The target is a C40 family peptidase from Burkholderiales, or possibly one domain of it. The site considered here is a surface of loops, strands and a short helical stretch.

Target sequence: MPVDQSIAAVSGAGIAAKAIEVAGAAAGKPYTWGGKTTAGFDCSGFVSYIFAALFANASASYQMNVAGYKTSTLFEDVEDADKKPGDIVIFPASGGAPNHIGIVLDSVTWIGSQSSTGVKDVKFSNPYWGERTRKIRRPCGLSTVAMNAGRGVLSAATVMA

Starting minibinder, 77 residues: SRKERARRERIRQLRDVLSDLYIHLGDLYDDRRRFRKLIRRGYATKEYIQMLRNVIKVIAKTKALIRKAKRLLREAQ

This is the structural model for those sequences.
């Protein structure tokens, strides 16, 4: 996997920061089926908007629903205890519970477009969400510059932070 | 013909939309059940009651979309 030292390289922290920015732009908008813009999002539309913006050269690859995110090779499975900012959290359908997806902000908080609130941050310990089985998946292609000094950089045209 | 290919594609797209809407509706019914459960268990706060109301509104909108998609599918067939 190529690693660029560009300040525009996509990092987990950068994904989390973009999610917060986009949440602000969508503030007050309701959950919207098929919504893919700040005028209103569904759960996968919010996630796709963020990844498409940050991985602009591959934006079409991030036009997926939750089922696509569950199995996409653009992500790898991560243990729940190891979740980090910029990971995606998936709540698989089971026992009548619906598919859902969001972005990990930190070890205790995620953010997503929810039918109950629109785009909003949520504690993993929230009574509604804390009861749900979840999976954490990490986007492939994240910058490792902070961990691996001396590696190459992505061009600024490819990644914008 | 071009017209027949376009009609078959429209039908396929409408069937895909309906499938997605029914999945979404099932998801919303599960959300509603879960919020009702939390409220019965003692989380009858203004916040959770408003969350339930929002889910109910989204259910109504989704049902309207399903009715529209079913009508469009009948018209395309």
């Amino acid at each position: 996997m190529p690693v660029d030292q560009s300040i525009a390289a996509v990092s987990g922290a950068g994904i989390a920061a973009k999610a917060i920015e986009v949440a602000g732009a969508a503030a007050g908008k309701p959950y919207t089926w098929g919504g893919k813009t700040t005028a209103g999002f569904d759960c996968s539309g919010f996630v796709s908007y963020i990844f498409a913006a940050l991985f602009a050269n591959a934006s079409a690859s991030y036009q997926m629903n939750v089922a696509g995110y569950k199995t996409s090779t653009l992500f790898e499975d991560v243990e729940d205890a190891d979740k980090k900012p910029g990971d995606i959290v998936i709540f698989p359908a089971s026992g009548g519970a619906p598919n859902h997806i969001g972005i990990v902000l930190d070890s205790v908080t995620w953010i997503g477009s929810q039918s109950s609130t629109g785009v909003k941050d949520v504690k993993f310990s929230n009574p509604y969400w804390g009861e749900r089985t979840r999976k954490i998946r990490r986007p492939c292609g994240l910058s490792t510059v902070a961990m691996n000094a001396g590696r190459g950089v992505l061009s600024a045209a490819t990644v914008m932070a | 013909s071009r017209k027949e290919r376009a009609r078959r594609e429209r039908i396929r797209q409408l069937r895909d939309v309906l499938s997605d809407l029914y999945i979404h509706l099932g998801d919303l019914y599960d959300d509603r059940r879960r919020f009702r459960k939390l409220i019965r268990r003692g989380y009858a706060t203004k916040e959770y009651i408003q969350m339930l109301r929002n889910v109910i509104k989204v259910i109504a909108k989704t049902k309207a979309l399903i009715r529209k998609a079913k009508r469009l599918l009948r018209e395309a067939q």

The site's loops carry Tyr31, Trp33, Ser94, Pro98, Ser115, Ser116, Asn126 and Arg132. Strands supply Pro92, Ala93, Asn99, Thr117 and Lys120, while Pro127, Tyr128 and Glu131 are helical.

All structures and binding effects here are computed, and none is measured. Each round mutates the parent, meaning the best binder so far.

## Round 1

The starting binder has no reliable pose, so its Leu28 and Asp30, in helix 1, have no assignable contacts. How would you rate L28W with D30A for predicted binding?

Harmful, most likely. Adding a large ring and removing a charge still gives no reliable pose, so no contacts explain the decline. The parent stays.

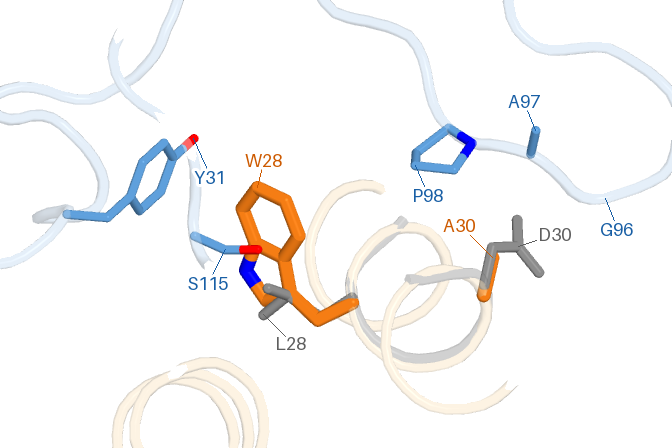
L28W and D30A near target Tyr31, Pro98 and Ser115, with old side chains gray, new ones orange and target residues blue. Each close-up shows one of several predicted models, with close polar atoms joined by dashes; only those that persist from model to model count as bonds in the text.

## Round 2

Binder Asp27 (helix 1) and Tyr48 (helix 2) also lack assignable contacts. Up, down or flat: where do D27N and Y48M send predicted binding?

Up, and both are carried forward. A credible pose appears, with Asn27 against target Pro98 and Met48 against target Pro127. A neutral amide and a flexible, nonpolar chain may each suit a proline ring, but their contributions cannot be separated.

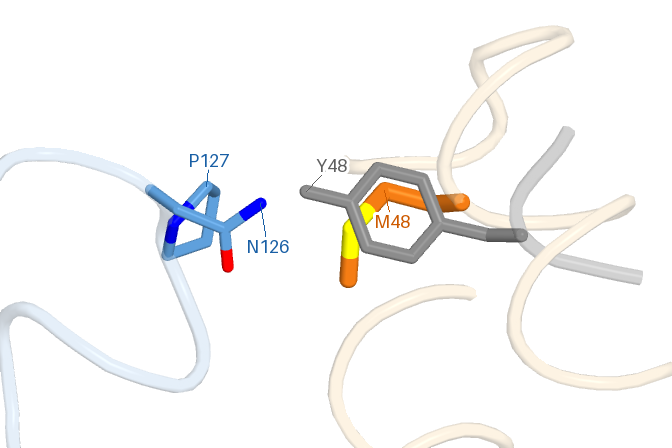
Y48M beside target Asn126 and Pro127.

## Round 3

In helix 1, binder Leu21 rests on target Trp33, and His24 on both Tyr31 and Trp33. What do L21F and H24V do to predicted affinity?

They reduce it sharply and are dropped. The pose becomes uncertain. Phenylalanine may crowd the tryptophan, or valine may be too short to reach both target rings.

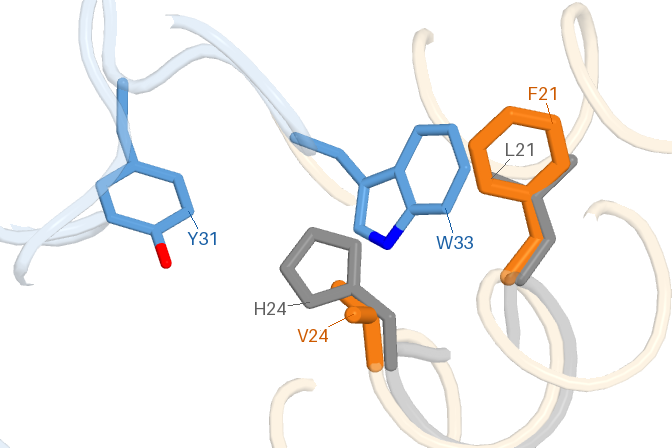
L21F and H24V on the parent's pose, with target Tyr31 and Trp33.

## Round 4

Binder Leu21 lies against target Trp33, while Leu28 only grazes target Ser115. Does L21W with L28K do anything to modelled binding?

Yes, it weakens it greatly, and the parent stays. No dependable pose survives. Leucine may fit Trp33 better than a ring does, though the new charge at 28 could equally be responsible.

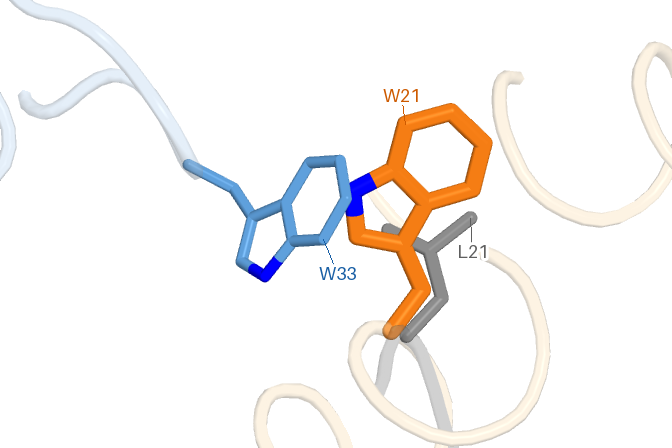
L21W on the parent's pose, with target Trp33.

## Round 5

Binder Leu38, in helix 1, packs against target Pro127 and Tyr128. Imagine a version differing only by L38I. How would its predicted affinity compare?

It is roughly unchanged, so leucine stays. Ile38 keeps both contacts, and elsewhere binder Arg34 gains a hydrogen bond to the backbone of target Gly95. An equally large hydrophobic side chain seems to cover this patch about as well.

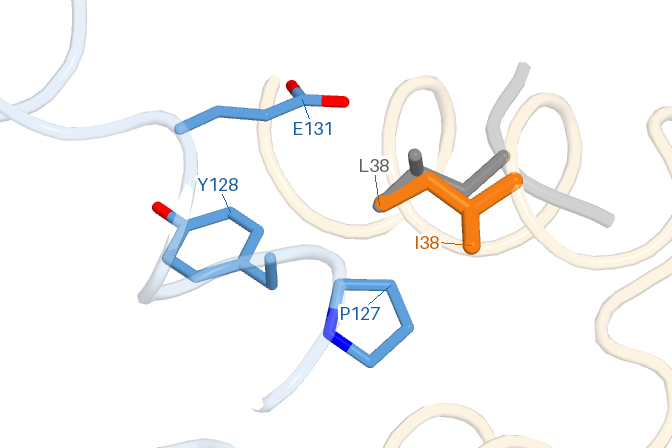
L38I with target Pro127, Tyr128 and Glu131.

## Round 6

Binder Arg34 (helix 1) leans on target Tyr128, and Val55 (helix 2) on target Ser116. How would you rate R34L with V55A for predicted binding?

Very harmful, most likely, and the pair is discarded. The binder has no convincing placement. Both side chains shrink and one loses its charge, so either could give up useful contact.

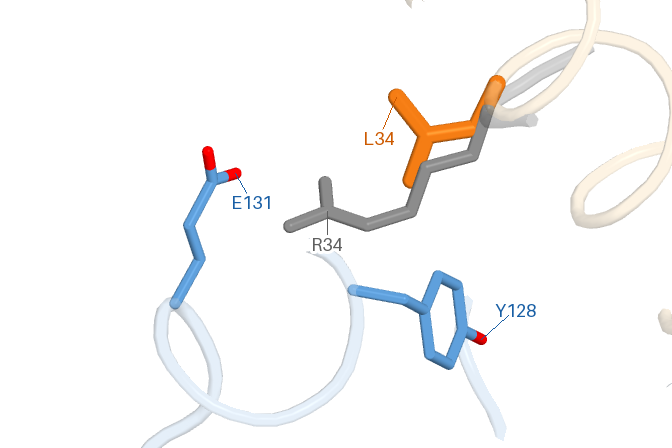
R34L on the parent's pose, with target Tyr128 and Glu131.

## Round 7

Binder Leu38 still covers target Pro127 and Tyr128. Does L38V move predicted binding up, down or not at all?

Down, so leucine remains. Val38 only brushes Pro127 and loses Tyr128. Isoleucine shares valine's branching and is tolerated, so the missing carbon is the likelier problem.

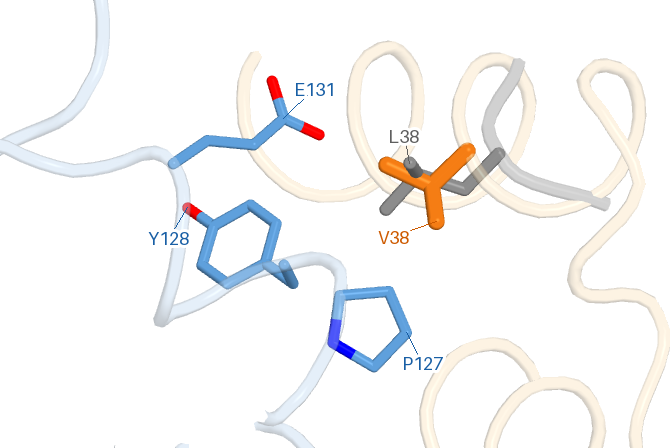
L38V with target Pro127, Tyr128 and Glu131.

## Round 8

Binder Met48 sits against target Pro127. What does M48F do to predicted affinity?

It reduces it steeply, and the parent is kept. The model no longer settles on a pose. Both side chains are hydrophobic, and the contacts do not explain so large a loss.

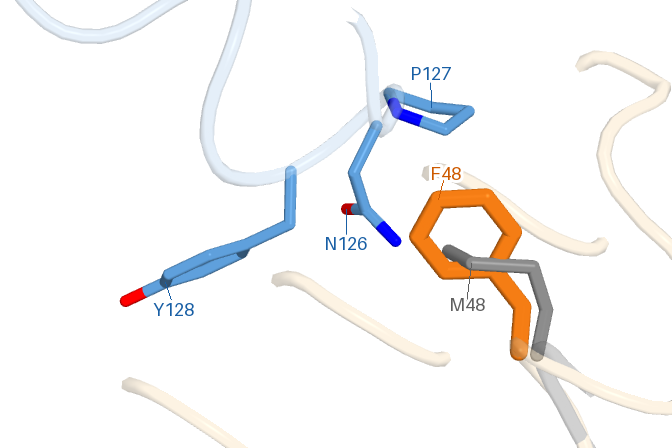
M48F on the parent's pose, with target Asn126, Pro127 and Tyr128.

## Round 9

Binder Asp20 (helix 1) contacts target Trp33, and Glu47 (helix 2) just reaches target Asn126. Does D20N with E47R change modelled binding at all?

Yes, it weakens it greatly, and neither is kept. The pose is lost. The pair makes an already arginine-rich binder more positive, which may matter, but neither mutation is isolated.

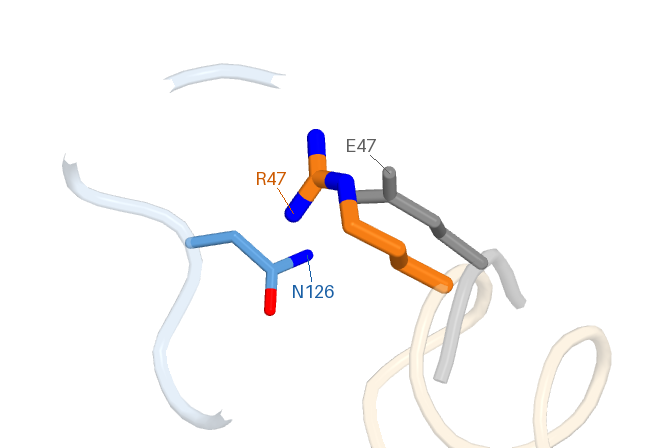
E47R on the parent's pose, with target Asn126.

## Round 10

The same binder residues, Asp20 against target Trp33 and Glu47 near target Asn126, now undergo D20G and E47D. How would this version's predicted affinity compare?

It is lower, and the parent stands. Again there is no trustworthy pose, although position 47 keeps its charge. Removing Asp20 is common to both rounds and may contribute, and glycine can also loosen a helix.

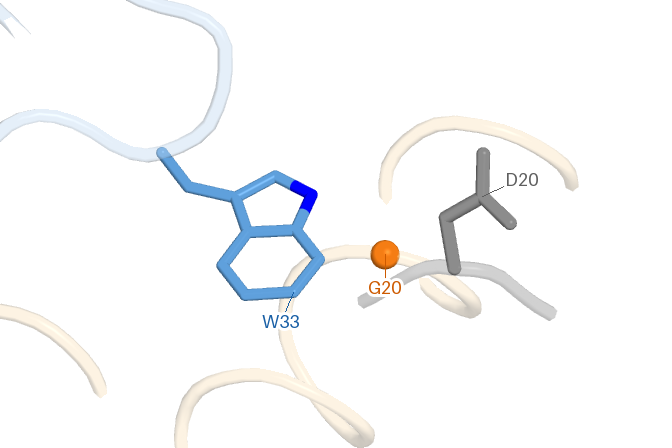
D20G with target Trp33.

## Round 11

Binder Met51, in helix 2, lies across target Ser116 and Thr117. How would you rate M51T for predicted binding?

Very harmful, most likely, so methionine stays. This mutation alone leaves the placement uncertain. Threonine is short, polar and less suited to helices, and probably cannot fill the same space.

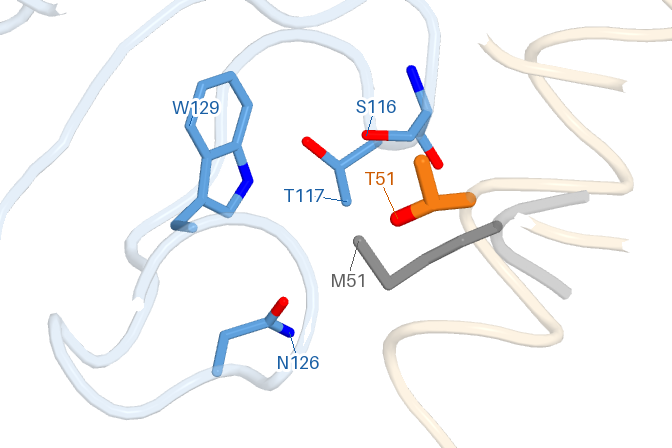
M51T on the parent's pose, with target Ser116, Thr117, Asn126 and Trp129.

## Round 12

Binder Phe35, in helix 1, touches target Ser116 and Tyr128. Up, down or flat: what is predicted for F35L?

Up by a wide margin, and this becomes the parent. Leu35 keeps only Tyr128, and contacts shift elsewhere. Binder Asn27 leaves target Pro98 to pack against and hydrogen-bond with Asn99, and binder Asp30 bonds to the backbone of target Ser94. Binder Asp20 and Met48 lose target Trp33 and Pro127, respectively. A smaller, still nonpolar side chain may let the helix seat better.

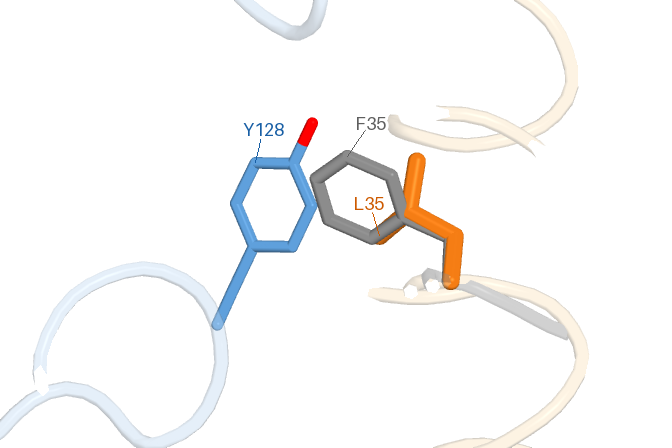
F35L with target Tyr128, the old binder laid onto the new pose.

## Round 13

Neither Ile39 (helix 1) nor Met48 (helix 2) of the binder now touches the target consistently. What do I39L and M48Y do to predicted affinity?

They raise it, and both are carried forward. Tyr48, the starting residue restored, hydrogen-bonds to target Asn126. Leu39 has no lasting contact, and binder Asn27 loses its bond to target Asn99. Tyrosine's hydroxyl, which Phe48 lacked in an earlier parent, may help, but Leu39 could contribute indirectly.

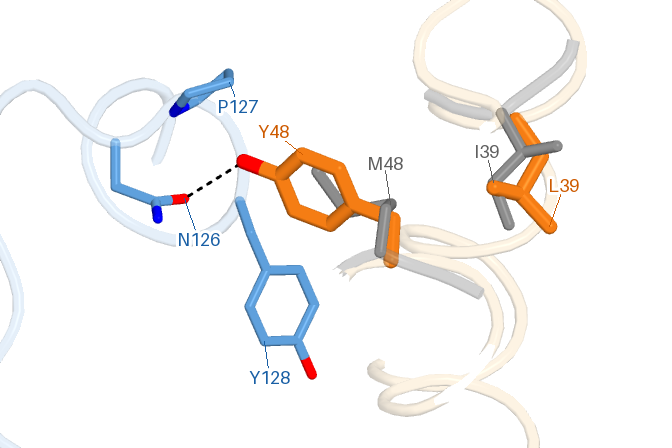
M48Y and I39L with target Asn126, Pro127 and Tyr128.

## Round 14

Binder Leu35 rests on target Tyr128. Does L35R do anything to modelled binding?

Yes, it weakens it greatly, so leucine is retained. Arg35 keeps Tyr128 and both touches and hydrogen-bonds to target Ser116. Binder Asp31 and Arg34 gain bonds to target Tyr128 and the Gly95 backbone, respectively.

However, binder Asp30 loses target Ala93 and its Ser94 backbone bond, and binder Asn27 slips from target Asn99 back to Pro98. This resembles the Phe35 arrangement, suggesting that large side chains here displace the helix, at a cost new hydrogen bonds do not repay.

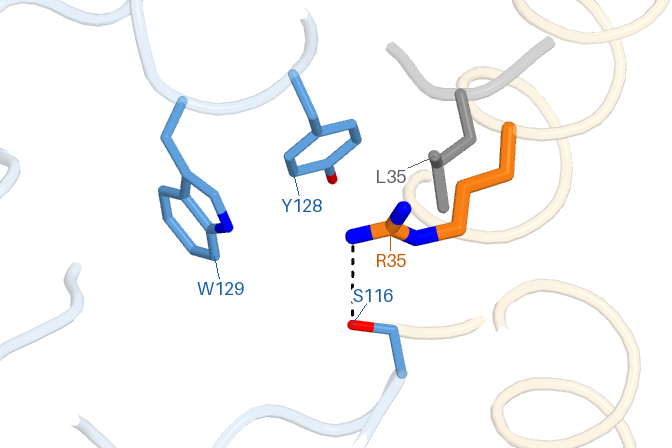
L35R with target Ser116, Tyr128 and Trp129.

## Round 15

Binder Leu21 (helix 1) and Leu65 (helix 2) both pack against target Trp33. Imagine a version with L21H and L65I. How would its predicted affinity compare?

It is much lower, and the parent stays. His21 still meets Trp33, but Ile65 does not. Binder Val58 loses target Tyr31 and Ser115, although Asn27 regains its bond to target Asn99. Poorer nonpolar cover of the aromatic loop is a plausible cause, from either mutation.

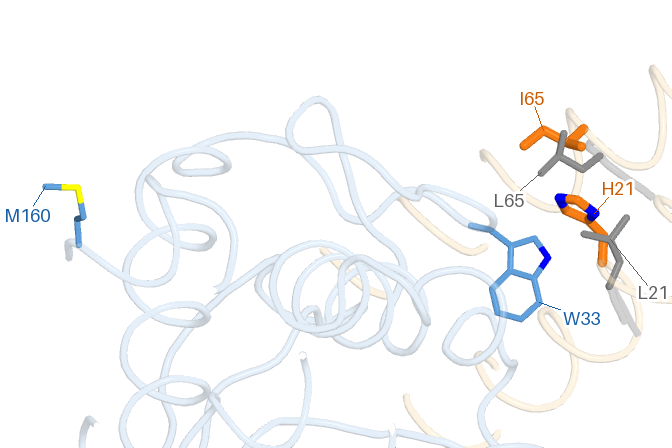
L21H and L65I with target Trp33 and Met160.

## Round 16

Binder Asp31, in helix 1, hydrogen-bonds to target Asn99 and Ser115 and forms a salt bridge with target Arg132. How would you rate D31L for predicted binding?

Very harmful, most likely, and it is rejected. No reliable pose remains. Leucine can make none of those bonds, and would probably leave the polar target groups covered but unpaired.

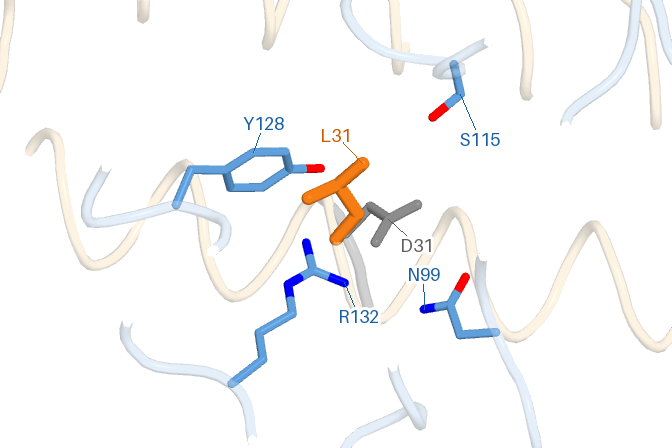
D31L on the parent's pose, with target Asn99, Ser115, Tyr128 and Arg132.

## Round 17

In helix 2, binder Val58 packs against target Tyr31 and Ser115, while Ala69 has no regular partner. Do V58K and A69I send predicted binding up, down or nowhere?

Far down, and both are dropped. The placement becomes doubtful. A long, charged lysine may fit poorly where valine sits, though extra bulk at 69 cannot be excluded.

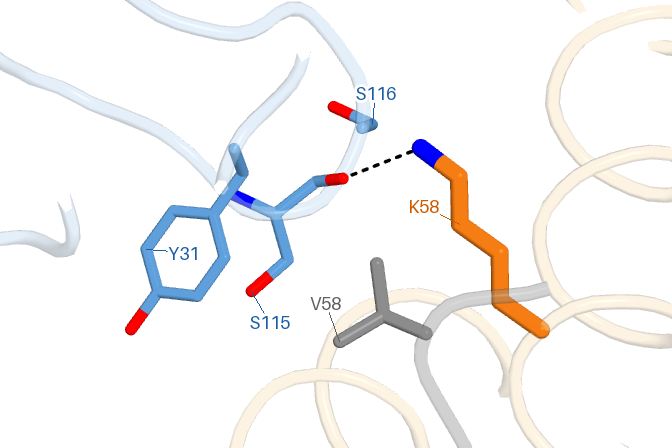
V58K with target Tyr31, Ser115 and Ser116.

## Round 18

Binder Glu47 makes only glancing contact with target Lys120. What does E47I do to predicted affinity?

It leaves it about the same, so glutamate stays. Ile47 has no persistent contact. The acid apparently contributes little in this parent, despite the nearby lysine.

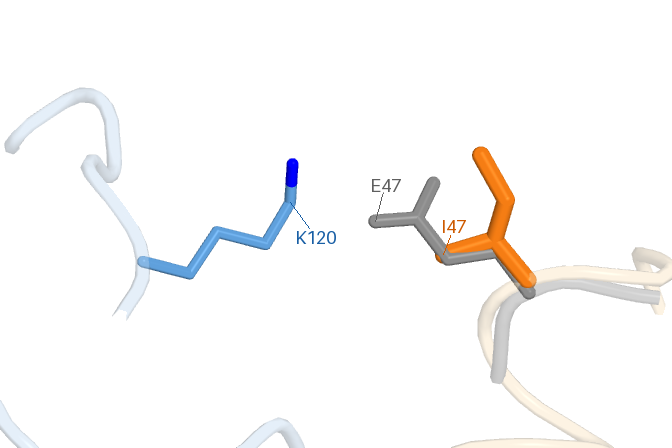
E47I with target Lys120.

## What the target wants

The best design comes from round 13. It differs from the start by D27N, F35L and I39L, has a confidently modelled interface, and is predicted to bind far better.

Final sequence: SRKERARRERIRQLRDVLSDLYIHLGNLYDDRRRLRKLLRRGYATKEYIQMLRNVIKVIAKTKALIRKAKRLLREAQ

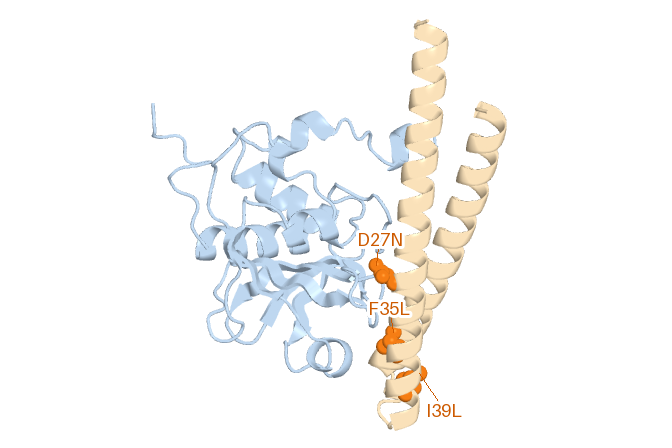
The final complex, with the target pale blue, the binder pale orange and side chains that differ from the start as orange spheres.

The predictions favor a polar center, with binder Asp31 pairing with target Asn99, Ser115 and Arg132. Beside it, binder Asn27 bonds to the target's Pro98 backbone, and binder Asp30, Arg33 and Arg34 bond to target Ser94.

On one flank, they favor mostly aliphatic cover for target Trp33 and Tyr31, supplied by binder Val17, Leu21, Val58 and Leu65 along with His24. Evidence here comes from paired mutations, so individual preferences are less certain.

On the other, they favor medium-sized hydrophobic residues at target Tyr128 and Pro127: leucine at binder position 35, and leucine or isoleucine at 38. Binder Met51 spans target Ser116, Thr117 and Tyr128, with Asn54 and Val55 also meeting Ser116. Binder Tyr48 bonds to target Asn126 and binder Arg41 pairs with target Glu131, while position 47 appears to matter little.

The predictions argue against large or charged side chains at binder position 35, shortening 38 or 51, and replacing the acid at 31 with a nonpolar residue.